Biochemist: A cysteine sits in a loop at the binding site of this target, a DUF3168 domain-containing protein from Mesorhizobium.

The target's sequence is MAAPERELVGVATAFLRSCAPLTALVGTSIFFRPQPTLTPPYVSVDDAYTTRVDAQCISGVLVTLNVHVWTDDSHPLPNGGGALQDARAIAFEVSNALHHAALTLPTSTLVTIAHKGTRVFYDTDGTTGHGVVSFEAIVNF

The starting minibinder, 67 residues long, is RSLEEMLEIFEQNLRLLIRMAERDEEQYYRYAREDPDYYQGRNEEERFRDIIEQAPRILEYSLEQLN

Predicted complex (target, then binder):
């Protein structure tokens, strides 16, 4: 049985790794589920989850996908302005890459994916930047 | 698939698109108003534009799935 949210995560992660404006900032540091020890800057694609919709939707689901951006003041981007500004720059490229992206899923169909919004803030240590780039998708199966 | 099934899939996907726009409104007001320095998001006009521009795409995608 297909797991459309899992298909979306896999394809979206691979797609982000192919997006030149994003990889110019973070290189190959775009991962699904973070490794135990990572050095910022990097992008971490979270597990996607489905939101049940009313009974009128029997062959489609809304899928929420969050992509996390991690930066810190010790590893600035080449022309960076600190962890927060760097996180904003990386998050912008993530949003641009996935908003309305035409992705081919293995067994499901991505009808549309749209950027919902982005939050960027310092983590509690005051030196680590954190971006949460949120998307919602319609997937038919 | 029958024409009736195609129209149901199209209607379903349009309802999901409207639902997406409705869910975005709460996030926009919460974060843009309370934390403007930390929020980067689509404004209300951009979200309405998405709805208008996506309806033909949703029809096209729905028809492609029926093949």
């Amino acid at each position: 049985m297909a797991a459309p949210e899992r298909e979306l995560v896999g394809v979206a992660t691979a797609f982000l790794r192919s997006c030149a404006p994003l990889t110019a900032l973070v290189g190959t540091s775009i991962f699904f589920r973070p490794q135990p020890t990572l050095t910022p800057p990097y992008v971490s694609v979270d597990d996607a989850y489905t939101t049940r919709v009313d009974a009128q939707c029997i062959s489609g689901v809304l899928v929420t996908l969050n992509v996390h951006v991690w930066t810190d003041d010790s590893h600035p981007l080449p022309n960076g302005g600190g962890a927060l500004q760097d996180a904003r720059a990386i998050a912008f490229e993530v949003s641009n890459a996935l908003h309305h992206a035409a992705l081919t899923l293995p067994t499901s169909t991505l009808v549309t994916i749209a950027h919902k919004g982005t939050r960027v803030f310092y983590d509690t240590d005051g030196t680590t930047g954190h971006g949460v780039v949120s998307f919602e998708a319609i997937v038919n199966f | 698939r029958s024409l009736e099934e195609m129209l149901e899939i199209f209607e379903q996907n349009l309802r999901l698109l409207i639902r997406m726009a409705e869910r975005d409104e709460e996030q926009y007001y919460r974060y843009a108003r309370e934390d403007p320095d930390y929020y980067q998001g689509r404004n209300e006009e951009e979200r309405f534009r998405d709805i208008i521009e996506q309806a033909p795409r949703i029809l096209e995608y729905s028809l492609e799935q029926l093949n």

Structural biologist: All the structures and binding changes here are computed, not measured in the lab. Each mutant is compared with its parent, the best design so far.

Biochemist: Q65, in the binder's second helix, has no steady target contact. Does Q65R improve predicted binding?

Structural biologist: No, it's roughly neutral, so the parent stays. The arginine only grazes the target's N140, probably too little to matter.

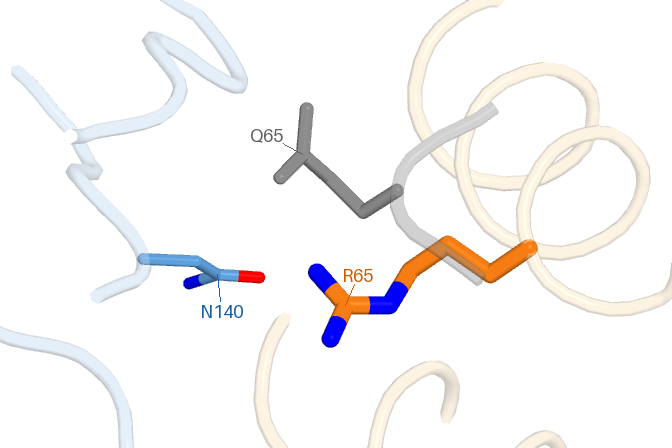
Q65R near the target's N140, with the old side chain gray, the new one orange and target residues blue. Only one of the repeated predictions is pictured each time, with dashes for its possible hydrogen bonds; the description keeps to bonds found in a majority of the models.

Biochemist: The binder's R23 forms a salt bridge with the target's E136, D24 lies against its K116, and Q40 makes a backbone hydrogen bond to its T118. Are R23I, D24K and Q40E worth it?

Structural biologist: Probably not; binding is predicted to fall. The mutant can't be placed reliably. Losing the salt bridge and putting lysine beside K116 could both hurt.

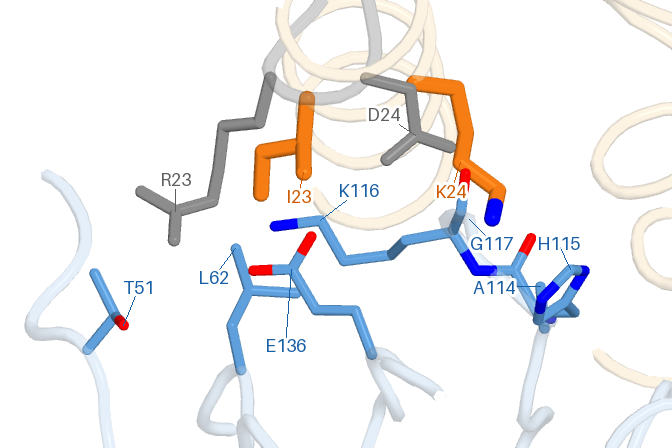
R23I and D24K laid onto the parent's pose, near the target's K116 and E136.

Biochemist: L16, in the first helix, rests against the target's C57, G60, L62 and I138. Does L16I weaken predicted binding?

Structural biologist: No, it strengthens it, giving a new parent. Isoleucine touches the target's V53 and I138. The binder's N-terminal end gains contacts with A55 and C57, while its Q12 loses backbone hydrogen bonds to the target. Branching nearer the backbone may suit this hydrophobic patch.

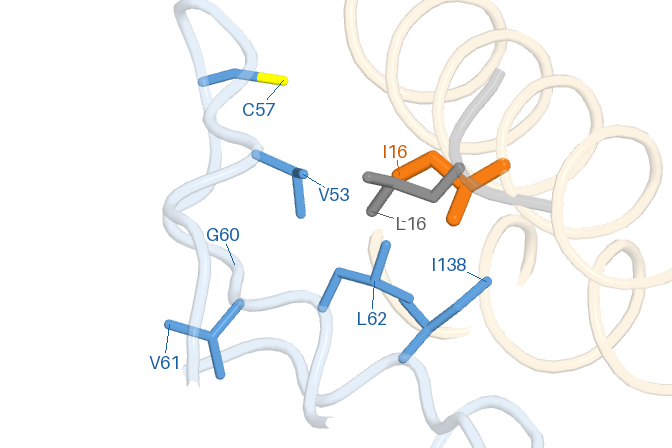
L16I among the target's V53, C57, L62 and I138.

Biochemist: In that helix, E8 hydrogen-bonds to the target's Q56 backbone, N13 to its N140, and R19 brushes its V53 and L62. Do E8V, N13V and R19L improve binding?

Structural biologist: No, it's predicted to worsen, and the pose is uncertain. Valine side chains can't make those hydrogen bonds, which may contribute.

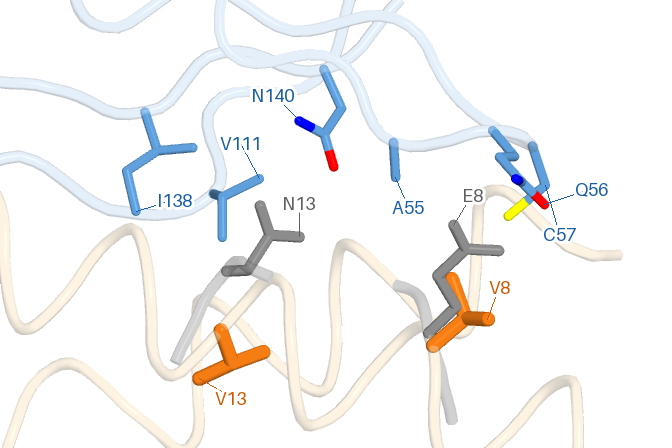
E8V and N13V laid onto the parent's pose, near the target's Q56 and N140.

Biochemist: What about I9V, Q27R and Q40H? I9 touches the target's C57 and I58, Q27 grazes its K116, and Q40 lightly meets its F92, S95, H115 and T118.

Structural biologist: Binding is expected to fall. With no trustworthy pose, the cause is unclear, though arginine near K116 could be repelled.

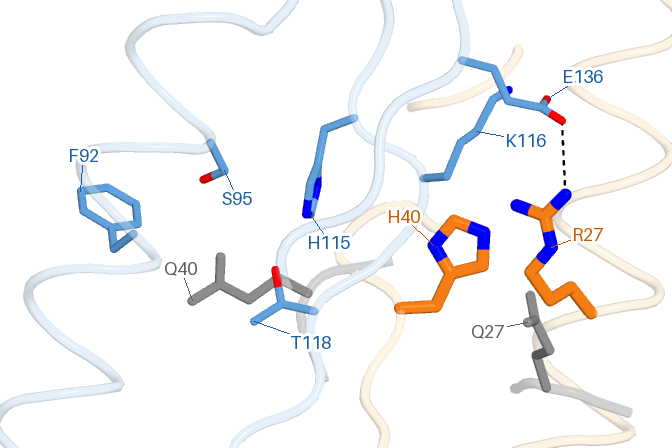
Q40H and Q27R with the target's F92, S95, H115, K116 and T118.

Biochemist: R1 hydrogen-bonds to the target's C57 backbone, while D35, in the binder's loop, has no steady partner. Do R1K and D35F make a weaker binder?

Structural biologist: Yes, far weaker by prediction. The mutant's position is unresolved, so contacts can't explain the drop.

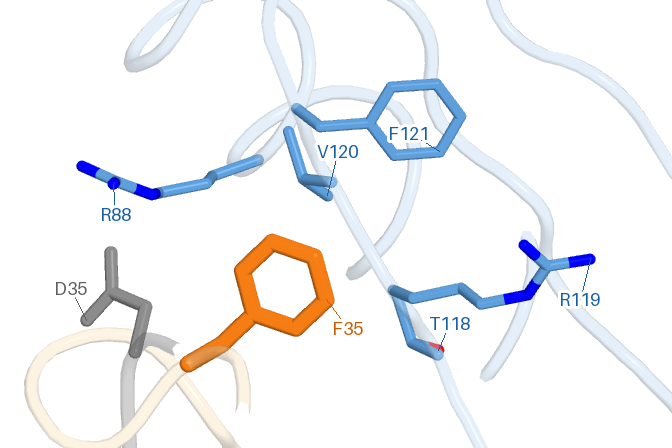
D35F laid onto the parent's pose, near the target's R88, R119 and F121.

Biochemist: I16 touches the target's V53 and I138, N43 has no steady contact, and the binder's R57 meets the target's A102. Do I16L, N43S and R57K improve binding?

Structural biologist: No, the prediction is worse. Leucine returns to the target's C57, the N-terminal gains vanish, and neither S43 nor K57 holds a contact. That fits a preference for isoleucine, though the other mutations may contribute.

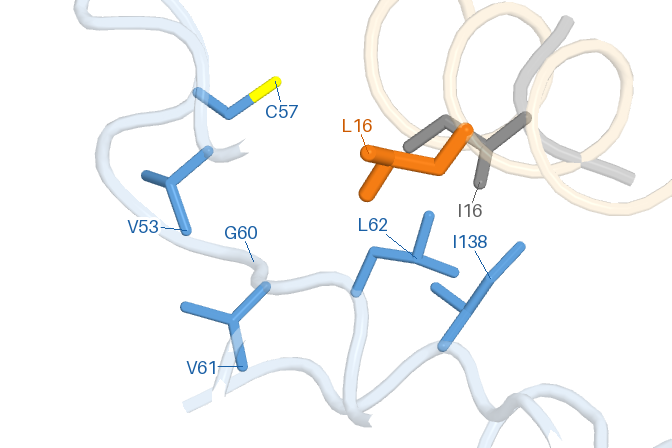
I16L among the target's V53, C57, V61 and I138.

Biochemist: E34, in the first helix, has no steady contact, and R42, in the loop, hydrogen-bonds to the target's H99. Are E34R and R42K worth it?

Structural biologist: Probably, yes. A gain is predicted, and both carry forward. K42 hydrogen-bonds to the target's H115 backbone, while R34 finds no partner. Lysine's compact tip may suit that spot, but the credit can't be divided.

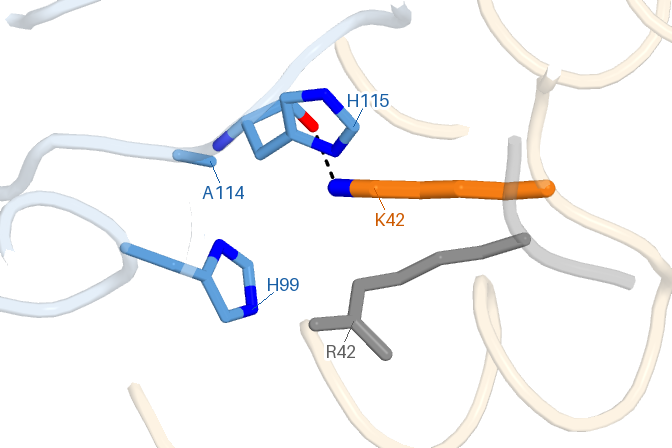
R42K beside the target's H99 and H115.

Biochemist: E8 lies along the target's A55, Q56 and C57, and K42 holds its H115. Do E8R and K42R weaken binding?

Structural biologist: Yes, the predicted loss is large. R8 merely skims C57, losing the hydrogen bond to Q56, and R42 swings back to H99. Either change could be responsible.

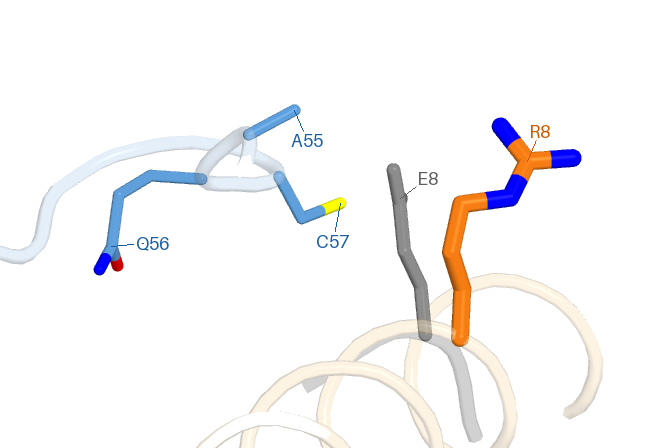
E8R beside the target's A55, Q56 and C57.

Biochemist: In the second helix, E53 hydrogen-bonds to the target's H100, and Q54 to its T112. Do E53Y and Q54M improve binding?

Structural biologist: Yes, in the prediction, and this becomes the parent. Y53 rests on H100, and M54 on the target's T112 and A114. The pose shifts: Q12 regains its backbone hydrogen bonds to the target's I58 and S59, and N-terminal contacts are lost. Nonpolar packing may serve this surface better than exposed hydrogen bonds.

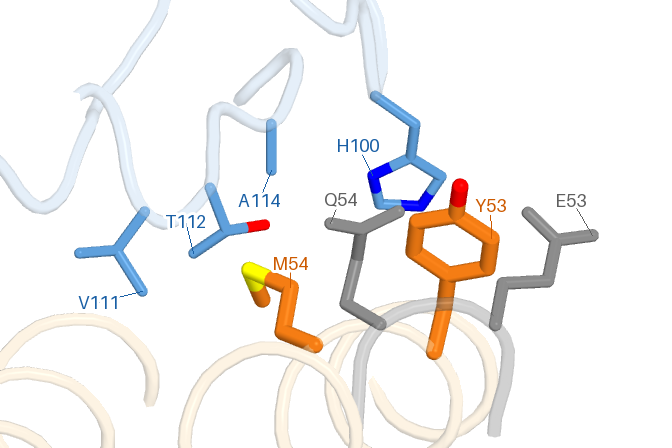
Q54M and E53Y with the target's H100, T112 and A114.

Biochemist: R19 touches the target's V53, G41 grazes its G117, and P56 has no steady contact. Are R19Y, G41I and P56E worthwhile?

Structural biologist: Probably, yes. Binding is predicted to rise, so all three stay. Y19 covers the target's T51, V53 and L62, and the binder's loop gains backbone hydrogen bonds to T118 and V120. The ring plausibly suits that largely nonpolar patch. I41 and E56 lack steady contacts, but might help by altering the binder's shape.

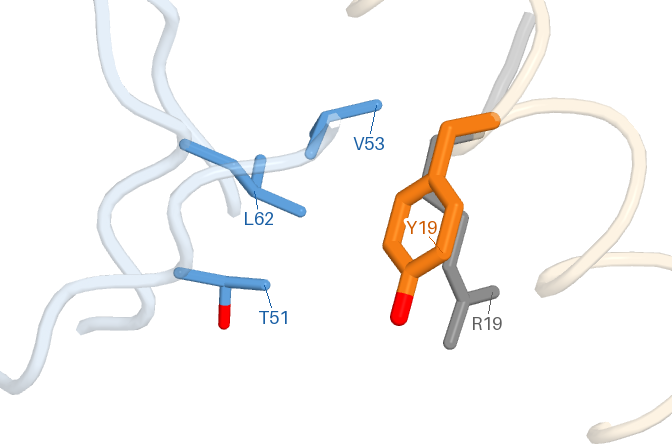
R19Y against the target's T51, V53 and L62.

Biochemist: E64, near the end of the second helix, has no steady partner. Does E64S weaken binding?

Structural biologist: No, predicted binding is about the same, and the parent stands. Serine makes no contact either, which probably explains it.

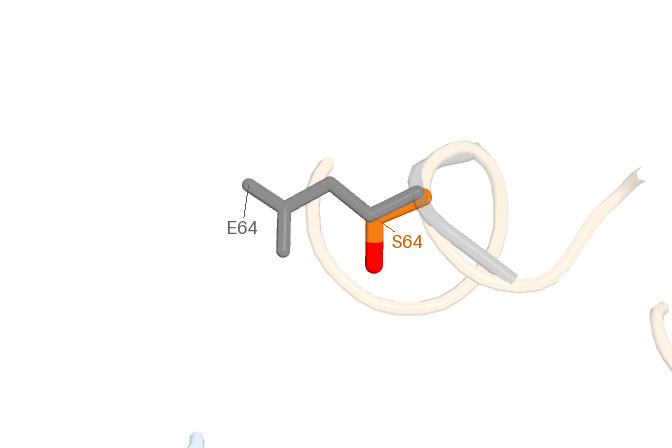
E64S, with no target residue close enough to draw.

Biochemist: The loop's Y38 leans on the target's R119. Does Y38F improve binding?

Structural biologist: No, it's predicted to be roughly neutral. Phenylalanine keeps that contact, suggesting the hydroxyl is dispensable.

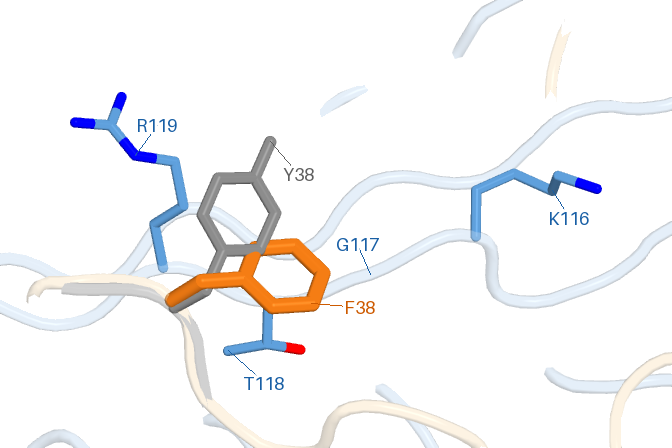
Y38F beside the target's R119.

Biochemist: D37 forms a salt bridge with the target's R119. In the second helix, R57 touches the target's T112, and Y61 its T109, V111 and N140. Are D37N, R57V and Y61W worth it?

Structural biologist: Probably not; a steep fall is predicted. N37 keeps its backbone hydrogen bond to the target's V120 but loses the salt bridge, V57 hardly reaches the target, and W61 retains only T109. Lost charge pairing and poorer packing may both count.

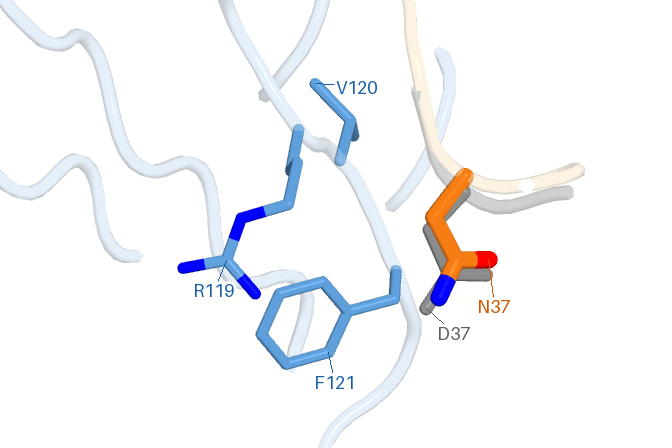
D37N with the target's R119, V120 and F121.

Biochemist: Q12 touches the target's C57 and hydrogen-bonds along its I58, S59 and G60, while R49 has no steady contact. Do Q12R and R49A weaken binding?

Structural biologist: No, the prediction hardly moves, and the parent stays. R12 keeps C57 and a hydrogen bond to S59, and A49 finds no partner. The lost backbone hydrogen bonds seem expendable.

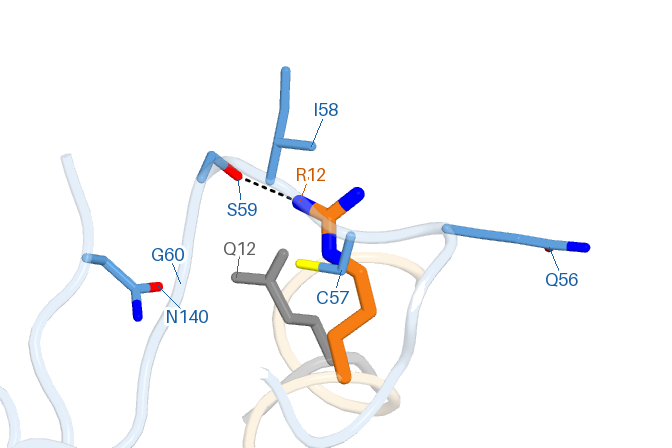
Q12R beside the target's C57, I58, S59 and G60.

Biochemist: Does Q12R improve binding alongside Q27Y and R57N? Q12 has those same partners, Q27 has none, and R57 touches the target's T112.

Structural biologist: No, it's computed to be about neutral. R12 keeps only C57, Y27 grazes the target's R119, and N57 hydrogen-bonds to T112, perhaps offsetting the losses.

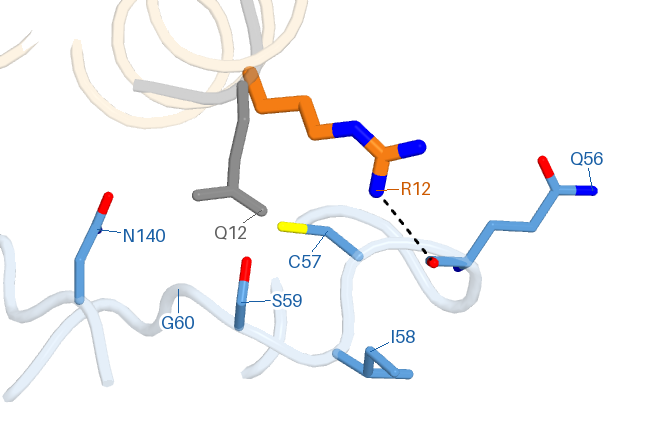
Q12R near the target's C57 and S59.

Biochemist: Q40 rests on the target's F92 and H115 and hydrogen-bonds to its S95 and T118. Is Q40M worth it?

Structural biologist: Not for binding; little change is expected, so glutamine stays. Methionine only brushes the target's G117 and T118. The contacts don't explain why that costs so little.

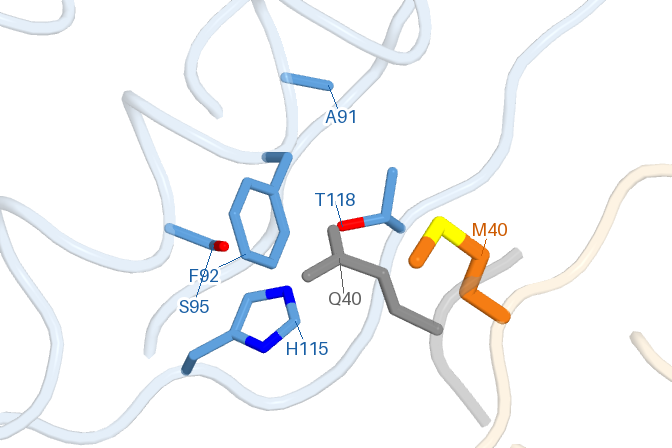
Q40M near the target's F92, S95, H115 and T118.

Biochemist: D50, in the second helix, hydrogen-bonds to the target's H99 and H100. Does D50Y make a weaker binder?

Structural biologist: Yes, much weaker in the prediction. Tyrosine sits instead by the target's K116 and E136, and the binder's N13 and M20 lose touch with I138. A small carboxylate probably suits the histidines, whereas the bulky ring seems to unseat the binder.

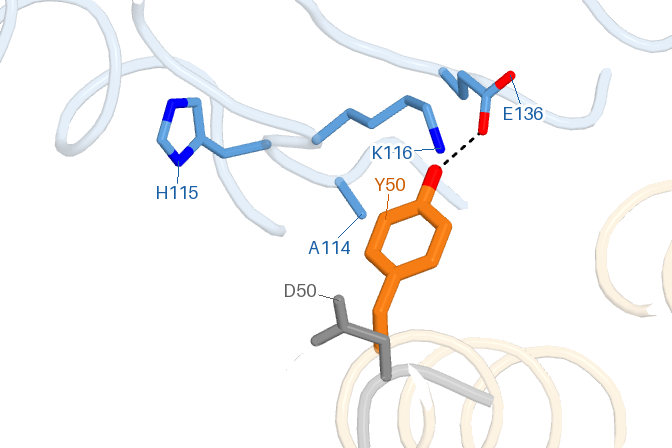
D50Y near the target's K116 and E136, with the parent laid onto the mutant's pose.

Biochemist: Which design comes out best overall?

Structural biologist: The one carrying L16I, R19Y, E34R, G41I, R42K, E53Y, Q54M and P56E. It is predicted to bind far better than the start, with a confidently modelled interface.

Its sequence is RSLEEMLEIFEQNLRILIYMAERDEEQYYRYARRDPDYYQIKNEEERFRDIIYMAERILEYSLEQLN

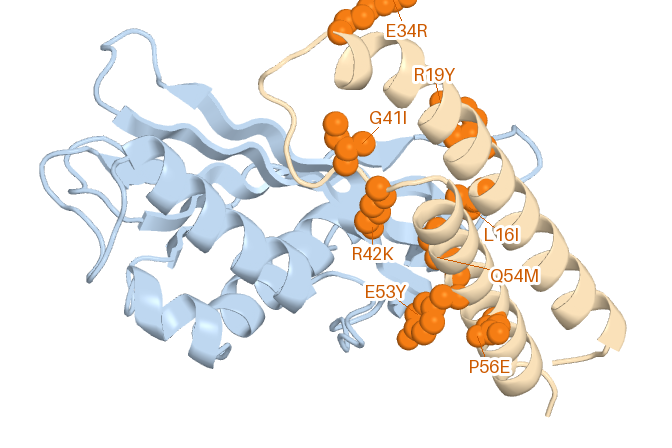
The final complex, with the target pale blue, the binder pale orange and side chains that differ from the start as orange spheres.

Biochemist: So what does this target want from a binder?

Structural biologist: The predictions favor hydrophobic cover from the first helix over the target's V53, L62 and I138, with isoleucine at binder position 16, tyrosine at 19 and methionine at 20. In the second helix, they favor a small acid at 50 by H99 and H100, an aromatic at 53 on H100, and methionine at 54 over T112 and A114. The loop pairs its backbone with the target's T118 and V120, and lysine at 42 reaches H115. Only positions 16 and 50 among these are tested singly.

They also favor keeping the binder's R23 by the target's E136, D24 by K116, D37 by R119, and Y61 against V111, though that evidence comes from combined mutations. Binder positions 12, 38, 40, 64 and 65 tolerate some change. Avoid a bulky ring at 50, and be wary of removing those charge pairs or the first helix's polar side chains at 8 and 13.